The target is the UPF0235 protein FJR47_04130 from Sulfurimonas, and the sequence shown may be one domain of it: MKARDLECIFYEWDRDVLVLNILGTPAAKRDVIGKVRGNQLKVSVKAQPEGGRATDYMVSFLAKEFGVSASNIEVVYGRESIHKQLRIKAPKKLPKVIEYK

The binder is a nanobody, numbered here sequentially along its chain, and it starts as: QVQLVESGGGSVQAGGSLRLSCAASGYTYSILRMGWFRQAPGKEREGVAALYTDNSQTYYADSVKGRFTVSLDNAKNTVYLQMNSLKPEDTALYYCAARGRRAPLLGGEEGYAYWGQGTQVTVSA

The predicted pose of the binder on its target:
Amino acid sequence: MKARDLECIFYEWDRDVLVLNILGTPAAKRDVIGKVRGNQLKVSVKAQPEGGRATDYMVSFLAKEFGVSASNIEVVYGRESIHKQLRIKAPKKLPKVIEYK
Amino acid sequence: QVQLVESGGGSVQAGGSLRLSCAASGYTYSILRMGWFRQAPGKEREGVAALYTDNSQTYYADSVKGRFTVSLDNAKNTVYLQMNSLKPEDTALYYCAARGRRAPLLGGEEGYAYWGQGTQVTVSA
Repeated sequence: MKARDLECIFYEWDRDVLVLNILGTPAAKRDVIGKVRGNQLKVSVKAQPEGGRATDYMVSFLAKEFGVSASNIEVVYGRESIHKQLRIKAPKKLPKVIEYK
Repeated sequence: QVQLVESGGGSVQAGGSLRLSCAASGYTYSILRMGWFRQAPGKEREGVAALYTDNSQTYYADSVKGRFTVSLDNAKNTVYLQMNSLKPEDTALYYCAARGRRAPLLGGEEGYAYWGQGTQVTVSA
């Protein structure tokens, strides 16, 4: 078993940038920020899982939810995977499971 | 690149104290989080304490809370682990590790790209 980090979290702050681990669910009935699963936040989107399209759709959805433009969200990895990491610069709104630092 | 050098290990009797140091050099502004890990013989390596370099927020394993304190001296780029009330089960090789600002946010040690050589702590009954 690999060593656990002392805090099993799905996000952290790099100054004003929110670093966020995502477990994506494409082709869902709703666009919704779901529950935390281990070190990932579930995010469901209606878009189909075709190449990077679901990811682009998710970025647009999250931009609205976090109160930023899509250009302030960077996909660090996982553009074509359900396991993604995003960097969200200076979010103006946060879901309840995320605390400001 | 970042280099980490630990020091301060040694042997002590149970109930004693030791302070470990981890001096960081090189491209240190890239470091977001520093951690102490330990590995006892025959066991998997485990996280002990961690600190975020920008705001000094700290985290501890349940087994060491109240006994160990992690701290940072920014002027020296050095992280300390003050270990008090040591127990024989604290015997292990202790590693300092650093995770960069753009590293994957993974559970456990996998996001830590930079590691020291380790320093031995031995606690006698």

The structures here are computed, and so is every judgement of better or worse binding: all of it comes from a prediction model, none from a laboratory test.

The site mixes charge with grease. Target strands supply Tyr11, Glu12, Trp13, Asp14, Val19 and Asn21, with Glu74, Val76, Tyr77, Gln85 and Arg87 nearby. Asp5 and Leu6 come from a helix, and Phe10, Arg15 and Asn39 from loops. In the starting model, the binder's CDR3 does most of the work. Its Leu105 packs on target Tyr11, Glu12 and Asn21, while Arg99, Arg101 and Arg102 form salt bridges with target Glu12, Asp14 and Glu74. From CDR1, Arg33 pairs with target Asp5; from CDR2, Tyr52 hydrogen-bonds to Glu12.

## Positions 99, 102 and 107

The first design carries Arg99→Lys, Arg102→Tyr and Gly107→Pro, all in CDR3. It ranks better and becomes the working design. Lys99 keeps the salt bridge with target Glu12. Arg102 paired with Glu74 but sat close to Arg87, a like charge; Tyr102 hydrogen-bonds to Glu74 and packs on Glu74, Val76 and Arg87. Removing that repulsion probably helps, though the binder also shifts and the three edits are not separated.

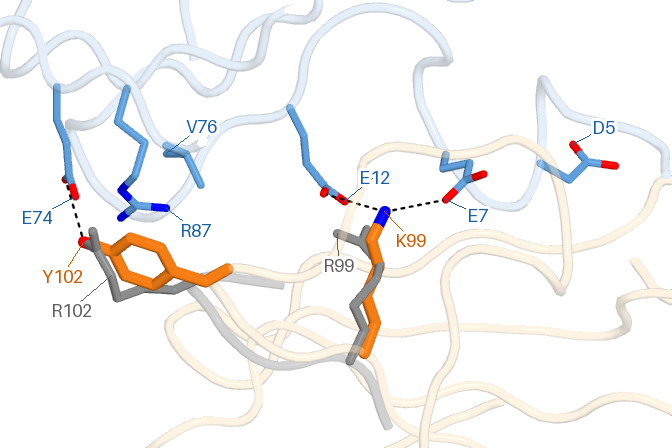
Arg102→Tyr and Arg99→Lys near target Asp5, Glu7, Glu12, Glu74, Val76 and Arg87, with the old side chains gray, the new ones orange and the target's residues blue. Dashes in these pictures mark polar contacts in a single prediction; the text follows the consensus of the predictions, so the two can differ.

## Positions 55 and 112

Next come Asn55→Glu in CDR2 and Tyr112→Phe in CDR3. This design ranks lower, so neither edit is kept. Residue 55 has no lasting contact before or after, and Tyr112's slight touch on target Glu7 disappears. Elsewhere, Arg33 loses a salt bridge with Glu7 while Ala103 gains a backbone hydrogen bond to Gln85. These mixed changes do not explain the result.

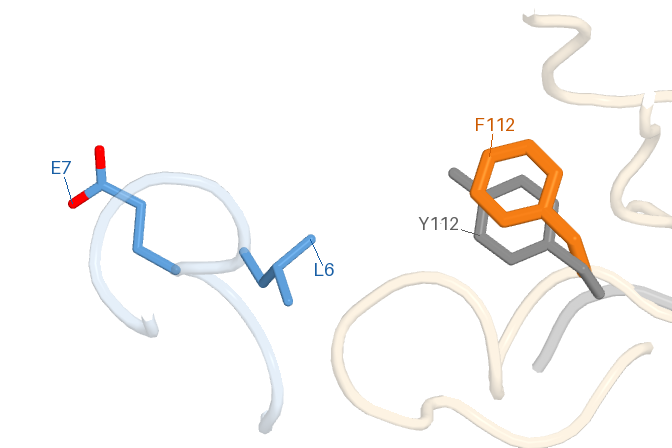
Tyr112→Phe, with target Leu6 and Glu7.

## Positions 59, 99 and 102

Tyr59→Val, Lys99→Tyr and Tyr102→Arg are tried together. The predicted effect is strongly negative, and the working design stands. The model no longer settles on a reliable placement for the binder, so there are no new contacts to read. In the working design, Tyr59 packs on target Leu6 and Lys99 pairs with Glu12. Tyrosine cannot replace lysine's positive charge, a likely part of the problem.

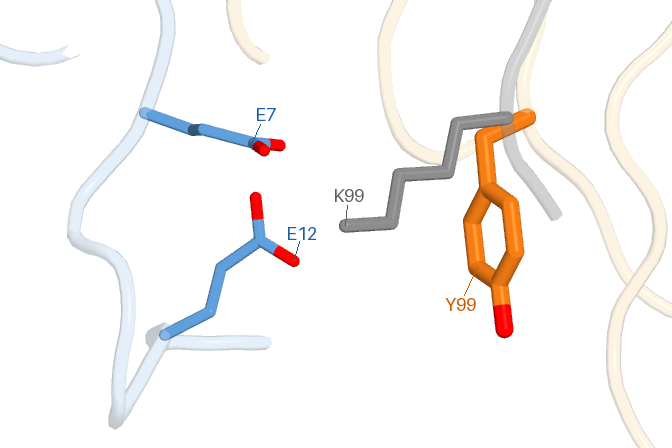
Lys99→Tyr, laid onto the earlier design's pose, with target Glu7 and Glu12.

## Positions 102, 106 and 107

This design combines Tyr102→Asp, Leu106→Val and Pro107→Val. It is predicted to impair binding severely and is dropped. The binder shifts: Val107 now packs on target Phe10, Tyr11 and Asn21, but Leu105 gives up Phe10 and Asp102 holds nothing. Aspartate has no aromatic ring and shares its negative charge with Glu74, so it probably suits this spot poorly.

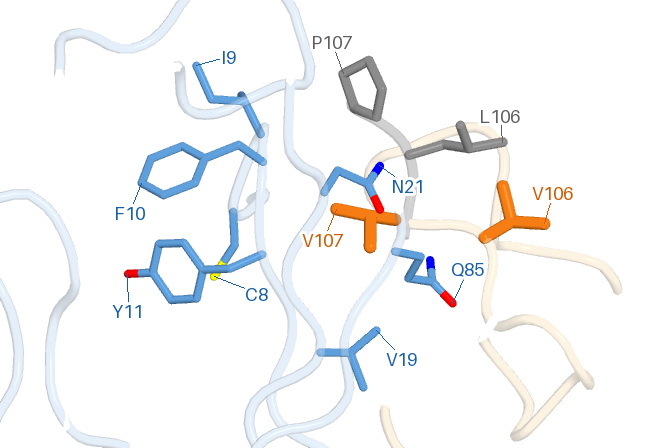
Pro107→Val and Leu106→Val, with the old binder laid onto the new pose, near target Cys8, Ile9, Phe10, Tyr11, Val19, Asn21 and Gln85.

## Positions 54, 104 and 105

Here the edits are Asp54→His, Pro104→Asp and Leu105→Ala. The design ranks far worse, leaving the working design unchanged, and its placement is unreliable. Asp54 had a salt bridge with target Arg15, and Leu105 packed on Ile9, Phe10, Tyr11, Glu12 and Asn21. Alanine offers much less greasy surface than leucine, which may account for some of the loss.

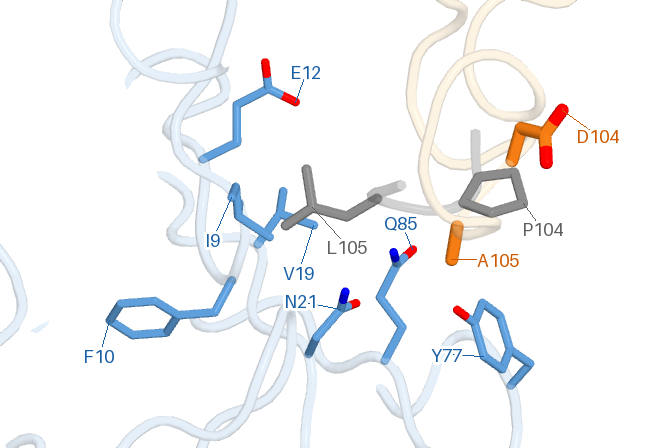
Leu105→Ala and Pro104→Asp, laid onto the earlier design's pose, near target Ile9, Phe10, Glu12, Val19, Asn21, Tyr77 and Gln85.

## Positions 29, 55, 110 and 112

Asn55→Glu and Tyr112→Phe return, now joined by Tyr29→Ser in CDR1 and Glu110→Lys in CDR3. This design ranks higher, and all four edits are carried forward. Phe112 now packs on target Leu6, as does the framework residue Phe37, a plausible greasy match. Arg33 loses its salt bridges with Glu7 and Glu12. Since the earlier pair ranked lower without Ser29 and Lys110, the added edits matter to the prediction, yet neither residue makes a lasting contact that would show how.

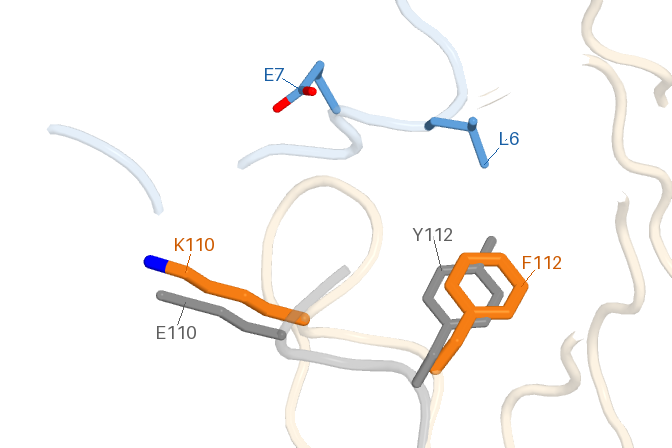
Tyr112→Phe and Glu110→Lys, with target Leu6 and Glu7.

## Positions 32, 59 and 105

Leu32→Val, Tyr59→Phe and Leu105→Thr follow. Binding is predicted to suffer badly, and the edits are not kept. No dependable pose emerges. Before the change, Leu32 packs on target Glu12 and Asp14, Tyr59 on Asp5 and Leu6, and Leu105 on Phe10, Tyr11, Glu12 and Asn21. Threonine is smaller and more polar than leucine, so a weaker greasy contact at 105 is a reasonable suspicion.

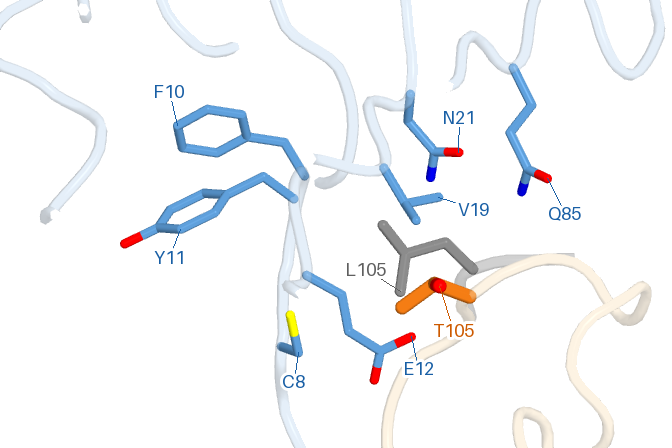
Leu105→Thr, laid onto the earlier design's pose, near target Cys8, Phe10, Tyr11, Glu12, Val19, Asn21 and Gln85.

## Positions 54 and 108

This design makes Asp54→Glu and Gly108→Gln. It ranks far lower, and the working design remains in place. Asp54 pairs with target Lys101, whereas Glu54 pairs with Arg15, so a salt bridge survives. Gly108 loses its backbone-to-backbone hydrogen bond with Leu6, and Leu105 loses contact with Phe10. Glutamine's added bulk at 108 may disturb this close approach.

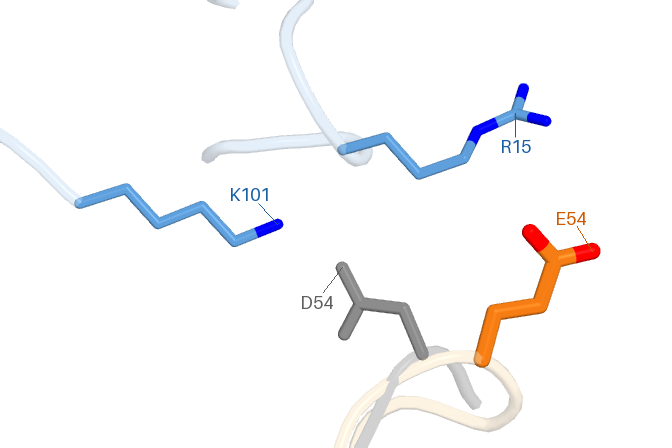
Asp54→Glu, with target Arg15 and Lys101.

## Positions 33, 50 and 107

Arg33→Asp, Ala50→Phe and Pro107→Thr are introduced together. The predicted effect is heavily negative; none is kept. The binder's placement becomes uncertain. Arg33 had packed on target Leu6, Ala50 only grazed it, and Pro107 packed on Glu7. Aspartate puts a negative charge near the target's Asp5 and Glu7, a likely source of repulsion.

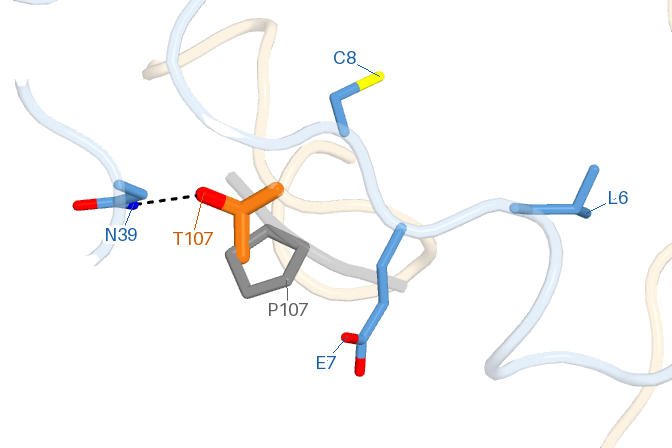
Pro107→Thr, with target Leu6, Glu7, Cys8 and Asn39.

## Positions 50, 54 and 102

The edits are Ala50→Tyr, Asp54→Pro and Tyr102→Trp. The result ranks far worse, so the working design holds, and the model gives no trustworthy pose. Proline cannot replace Asp54's charge pairing with target Lys101, which may contribute. Tryptophan keeps an aromatic ring at 102 but is larger than tyrosine; its own effect cannot be isolated.

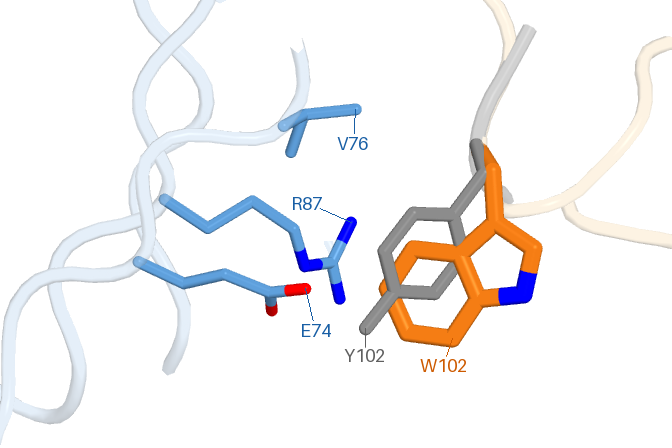
Tyr102→Trp, laid onto the earlier design's pose, with target Glu74, Val76 and Arg87.

## Positions 33, 56, 59 and 103

Arg33→Asp appears again, with Ser56→Arg, Tyr59→Trp and Ala103→Val. Binding is predicted to be much impaired, and the edits are discarded. Once more the pose is unreliable. Ser56 lightly touches target Lys101, so arginine there would bring like charges together, while Asp33 again faces an acidic neighborhood. Either could hurt; the combination does not say which.

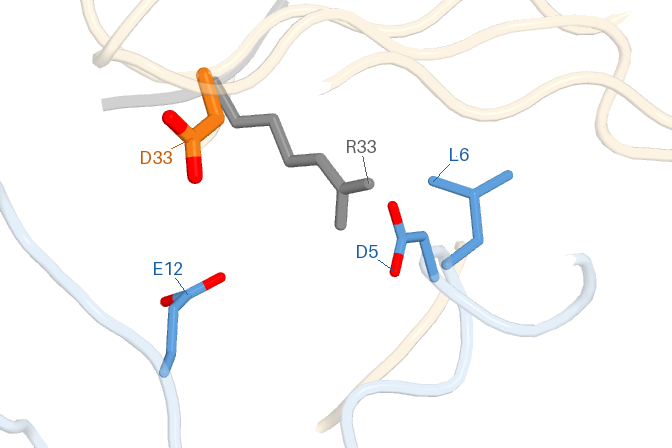
Arg33→Asp, laid onto the earlier design's pose, with target Asp5, Leu6 and Glu12.

## Positions 54 and 108 again

Asp54→Glu is now paired with Gly108→Glu. This design also ranks far below the working design, which is retained. Its placement is not dependable, so the fate of the Lys101 salt bridge and of Gly108's backbone bond to target Leu6 is unclear. A glutamate at 108 would add negative charge near Glu7, a possible penalty on top of its bulk.

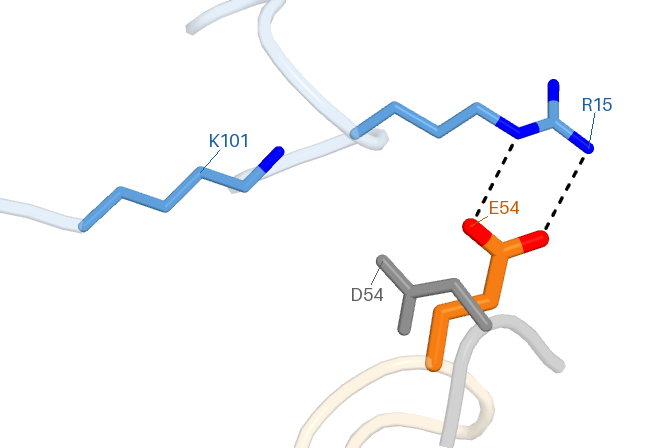
Asp54→Glu, with target Arg15 and Lys101.

## Positions 57 and 102

Gln57→Lys and Tyr102→Arg are tested next. The design ranks worse, and neither edit is carried forward. Lys57 gains a salt bridge with target Asp5, and Arg102 forms one with Glu74. However, Arg102 gives up tyrosine's packing on Val76 and again lies close to Arg87. That like charge plausibly offsets the new pairings.

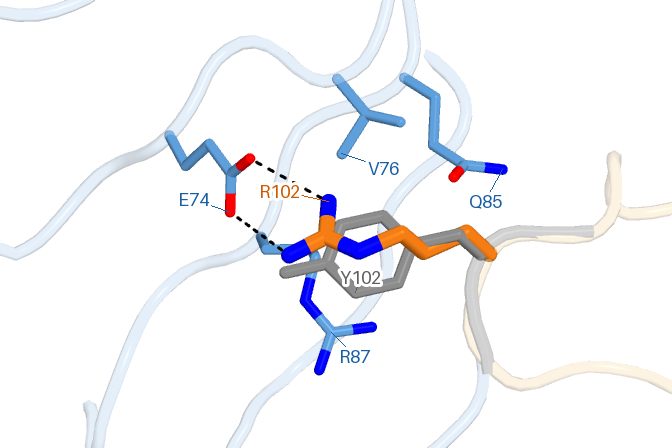
Tyr102→Arg, with target Glu74, Val76, Gln85 and Arg87.

## Positions 33, 52, 57 and 108

This design contains Arg33→Lys, Tyr52→Ala, Gln57→Phe and Gly108→Ile. The predicted effect is strongly negative, so the working design stays, and no clear pose is found. Tyr52 had both packed on and hydrogen-bonded to target Glu12. Alanine's small side chain can do neither job well, a probable but not isolated cost.

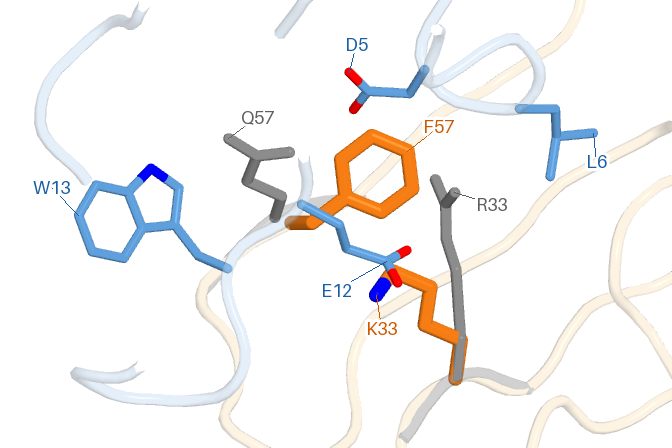
Arg33→Lys and Gln57→Phe, laid onto the earlier design's pose, with target Asp5, Leu6, Glu12 and Trp13.

## Positions 54, 58 and 105

Asp54→Glu, Thr58→Ser and Leu105→Pro come as a set. It ranks far lower and is set aside, with the binder's position again unresolved. Thr58 made no lasting contact, but Leu105 packed deeply into the contact network and its backbone hydrogen-bonded to target Asn21 and Asn39. Proline is smaller and stiffer than leucine, which probably fits this role less well.

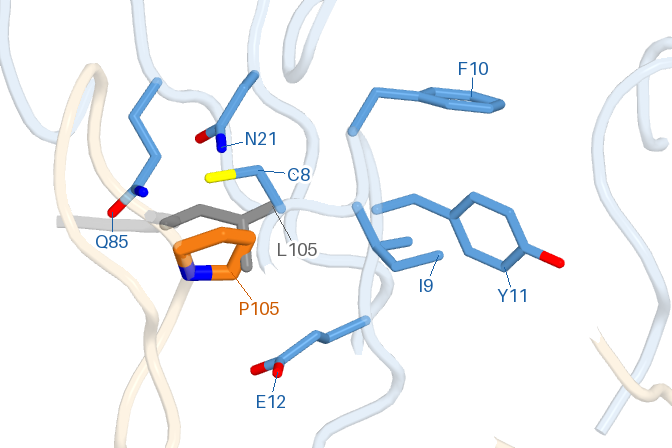
Leu105→Pro, near target Cys8, Ile9, Phe10, Tyr11, Glu12, Asn21 and Gln85.

## Positions 102, 103 and 110

The edits are Tyr102→Arg, Ala103→Gly and Lys110→Arg. This design ranks lower, and the working design is unchanged. Arg102 pairs with target Glu74 but sits near Arg87, as before, and that repulsion is again a likely cost. Residue 103 loses its backbone hydrogen bond to Gln85, and Leu105 loses Phe10, while Pro107 gains packing on Cys8.

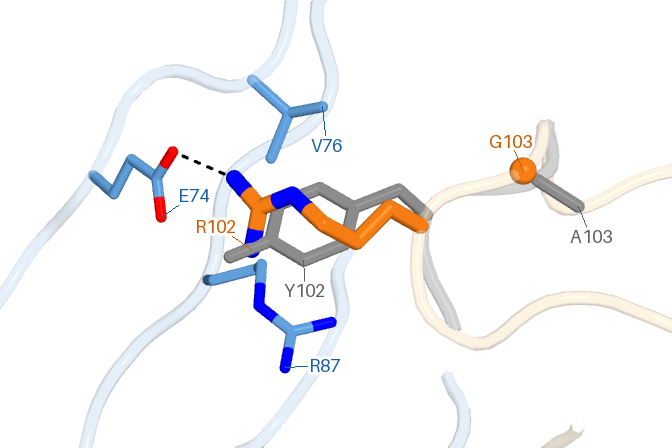
Tyr102→Arg and Ala103→Gly, with target Glu74, Val76 and Arg87.

## Positions 56 and 113

Ser56→Gly and Ala113→Gly are made together. The design is predicted to improve binding, and both edits are kept. Gly56 loses the faint touch on target Lys101, and Gly113, like Ala113, has no lasting contact. Nearby, Glu55 takes over the salt bridge with Lys101, while Asp54 packs on Arg15 but lies close to Asp14. Glycine's small size may let CDR2 adjust this way, though the edits are not tested apart.

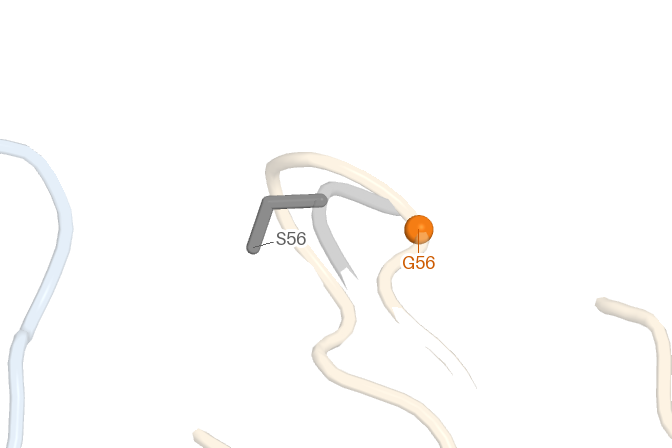
Ser56→Gly, with the old binder laid onto the new pose and no target residue close enough to be drawn.

## What this target wants

The last working design is the best overall and ranks far better than the start: QVQLVESGGGSVQAGGSLRLSCAASGYTSSILRMGWFRQAPGKEREGVAALYTDEGQTYYADSVKGRFTVSLDNAKNTVYLQMNSLKPEDTALYYCAAKGRYAPLLPGEKGFGYWGQGTQVTVSA

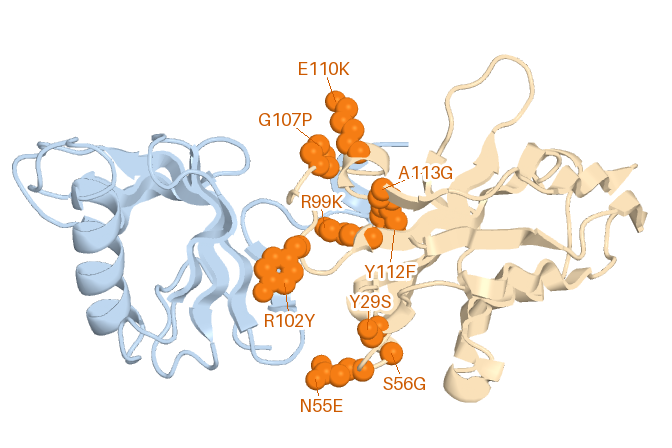
The whole final complex, with the target pale blue, the binder pale orange and the side chains that differ from the start shown as orange spheres.

The predictions favor a greasy anchor at binder position 105, where leucine meets target Phe10, Tyr11, Glu12 and Asn21. Alanine, threonine and proline all appear there in designs that rank far worse, though always with other edits. At 102, they favor tyrosine, which serves Glu74, Val76 and Arg87 together. Arginine brings a like charge near Arg87, and aspartate and tryptophan also fare poorly in combination.

Positive charge suits positions 99 and 101, facing target Glu12 and Asp14; position 101 is never varied. Tyrosine looks useful at 52, against Glu12, and at 59, against Asp5 and Leu6, although its replacements are never tested alone. At 33, it seems wise to avoid aspartate near the target's acids; lysine's one trial there is confounded by other edits.

In CDR2, Glu55 can pair with Lys101 when Gly56 is beside it. Keeping Asp54 is the cautious choice, since every design that changes it ranks far worse, but its separate contribution is unknown. Gly108 also merits keeping: glutamine, glutamate and isoleucine each accompany a large predicted loss. Overall, the predictions favor matching the target's charges around a preserved leucine and tyrosine core, and avoiding bulk where the backbone comes close.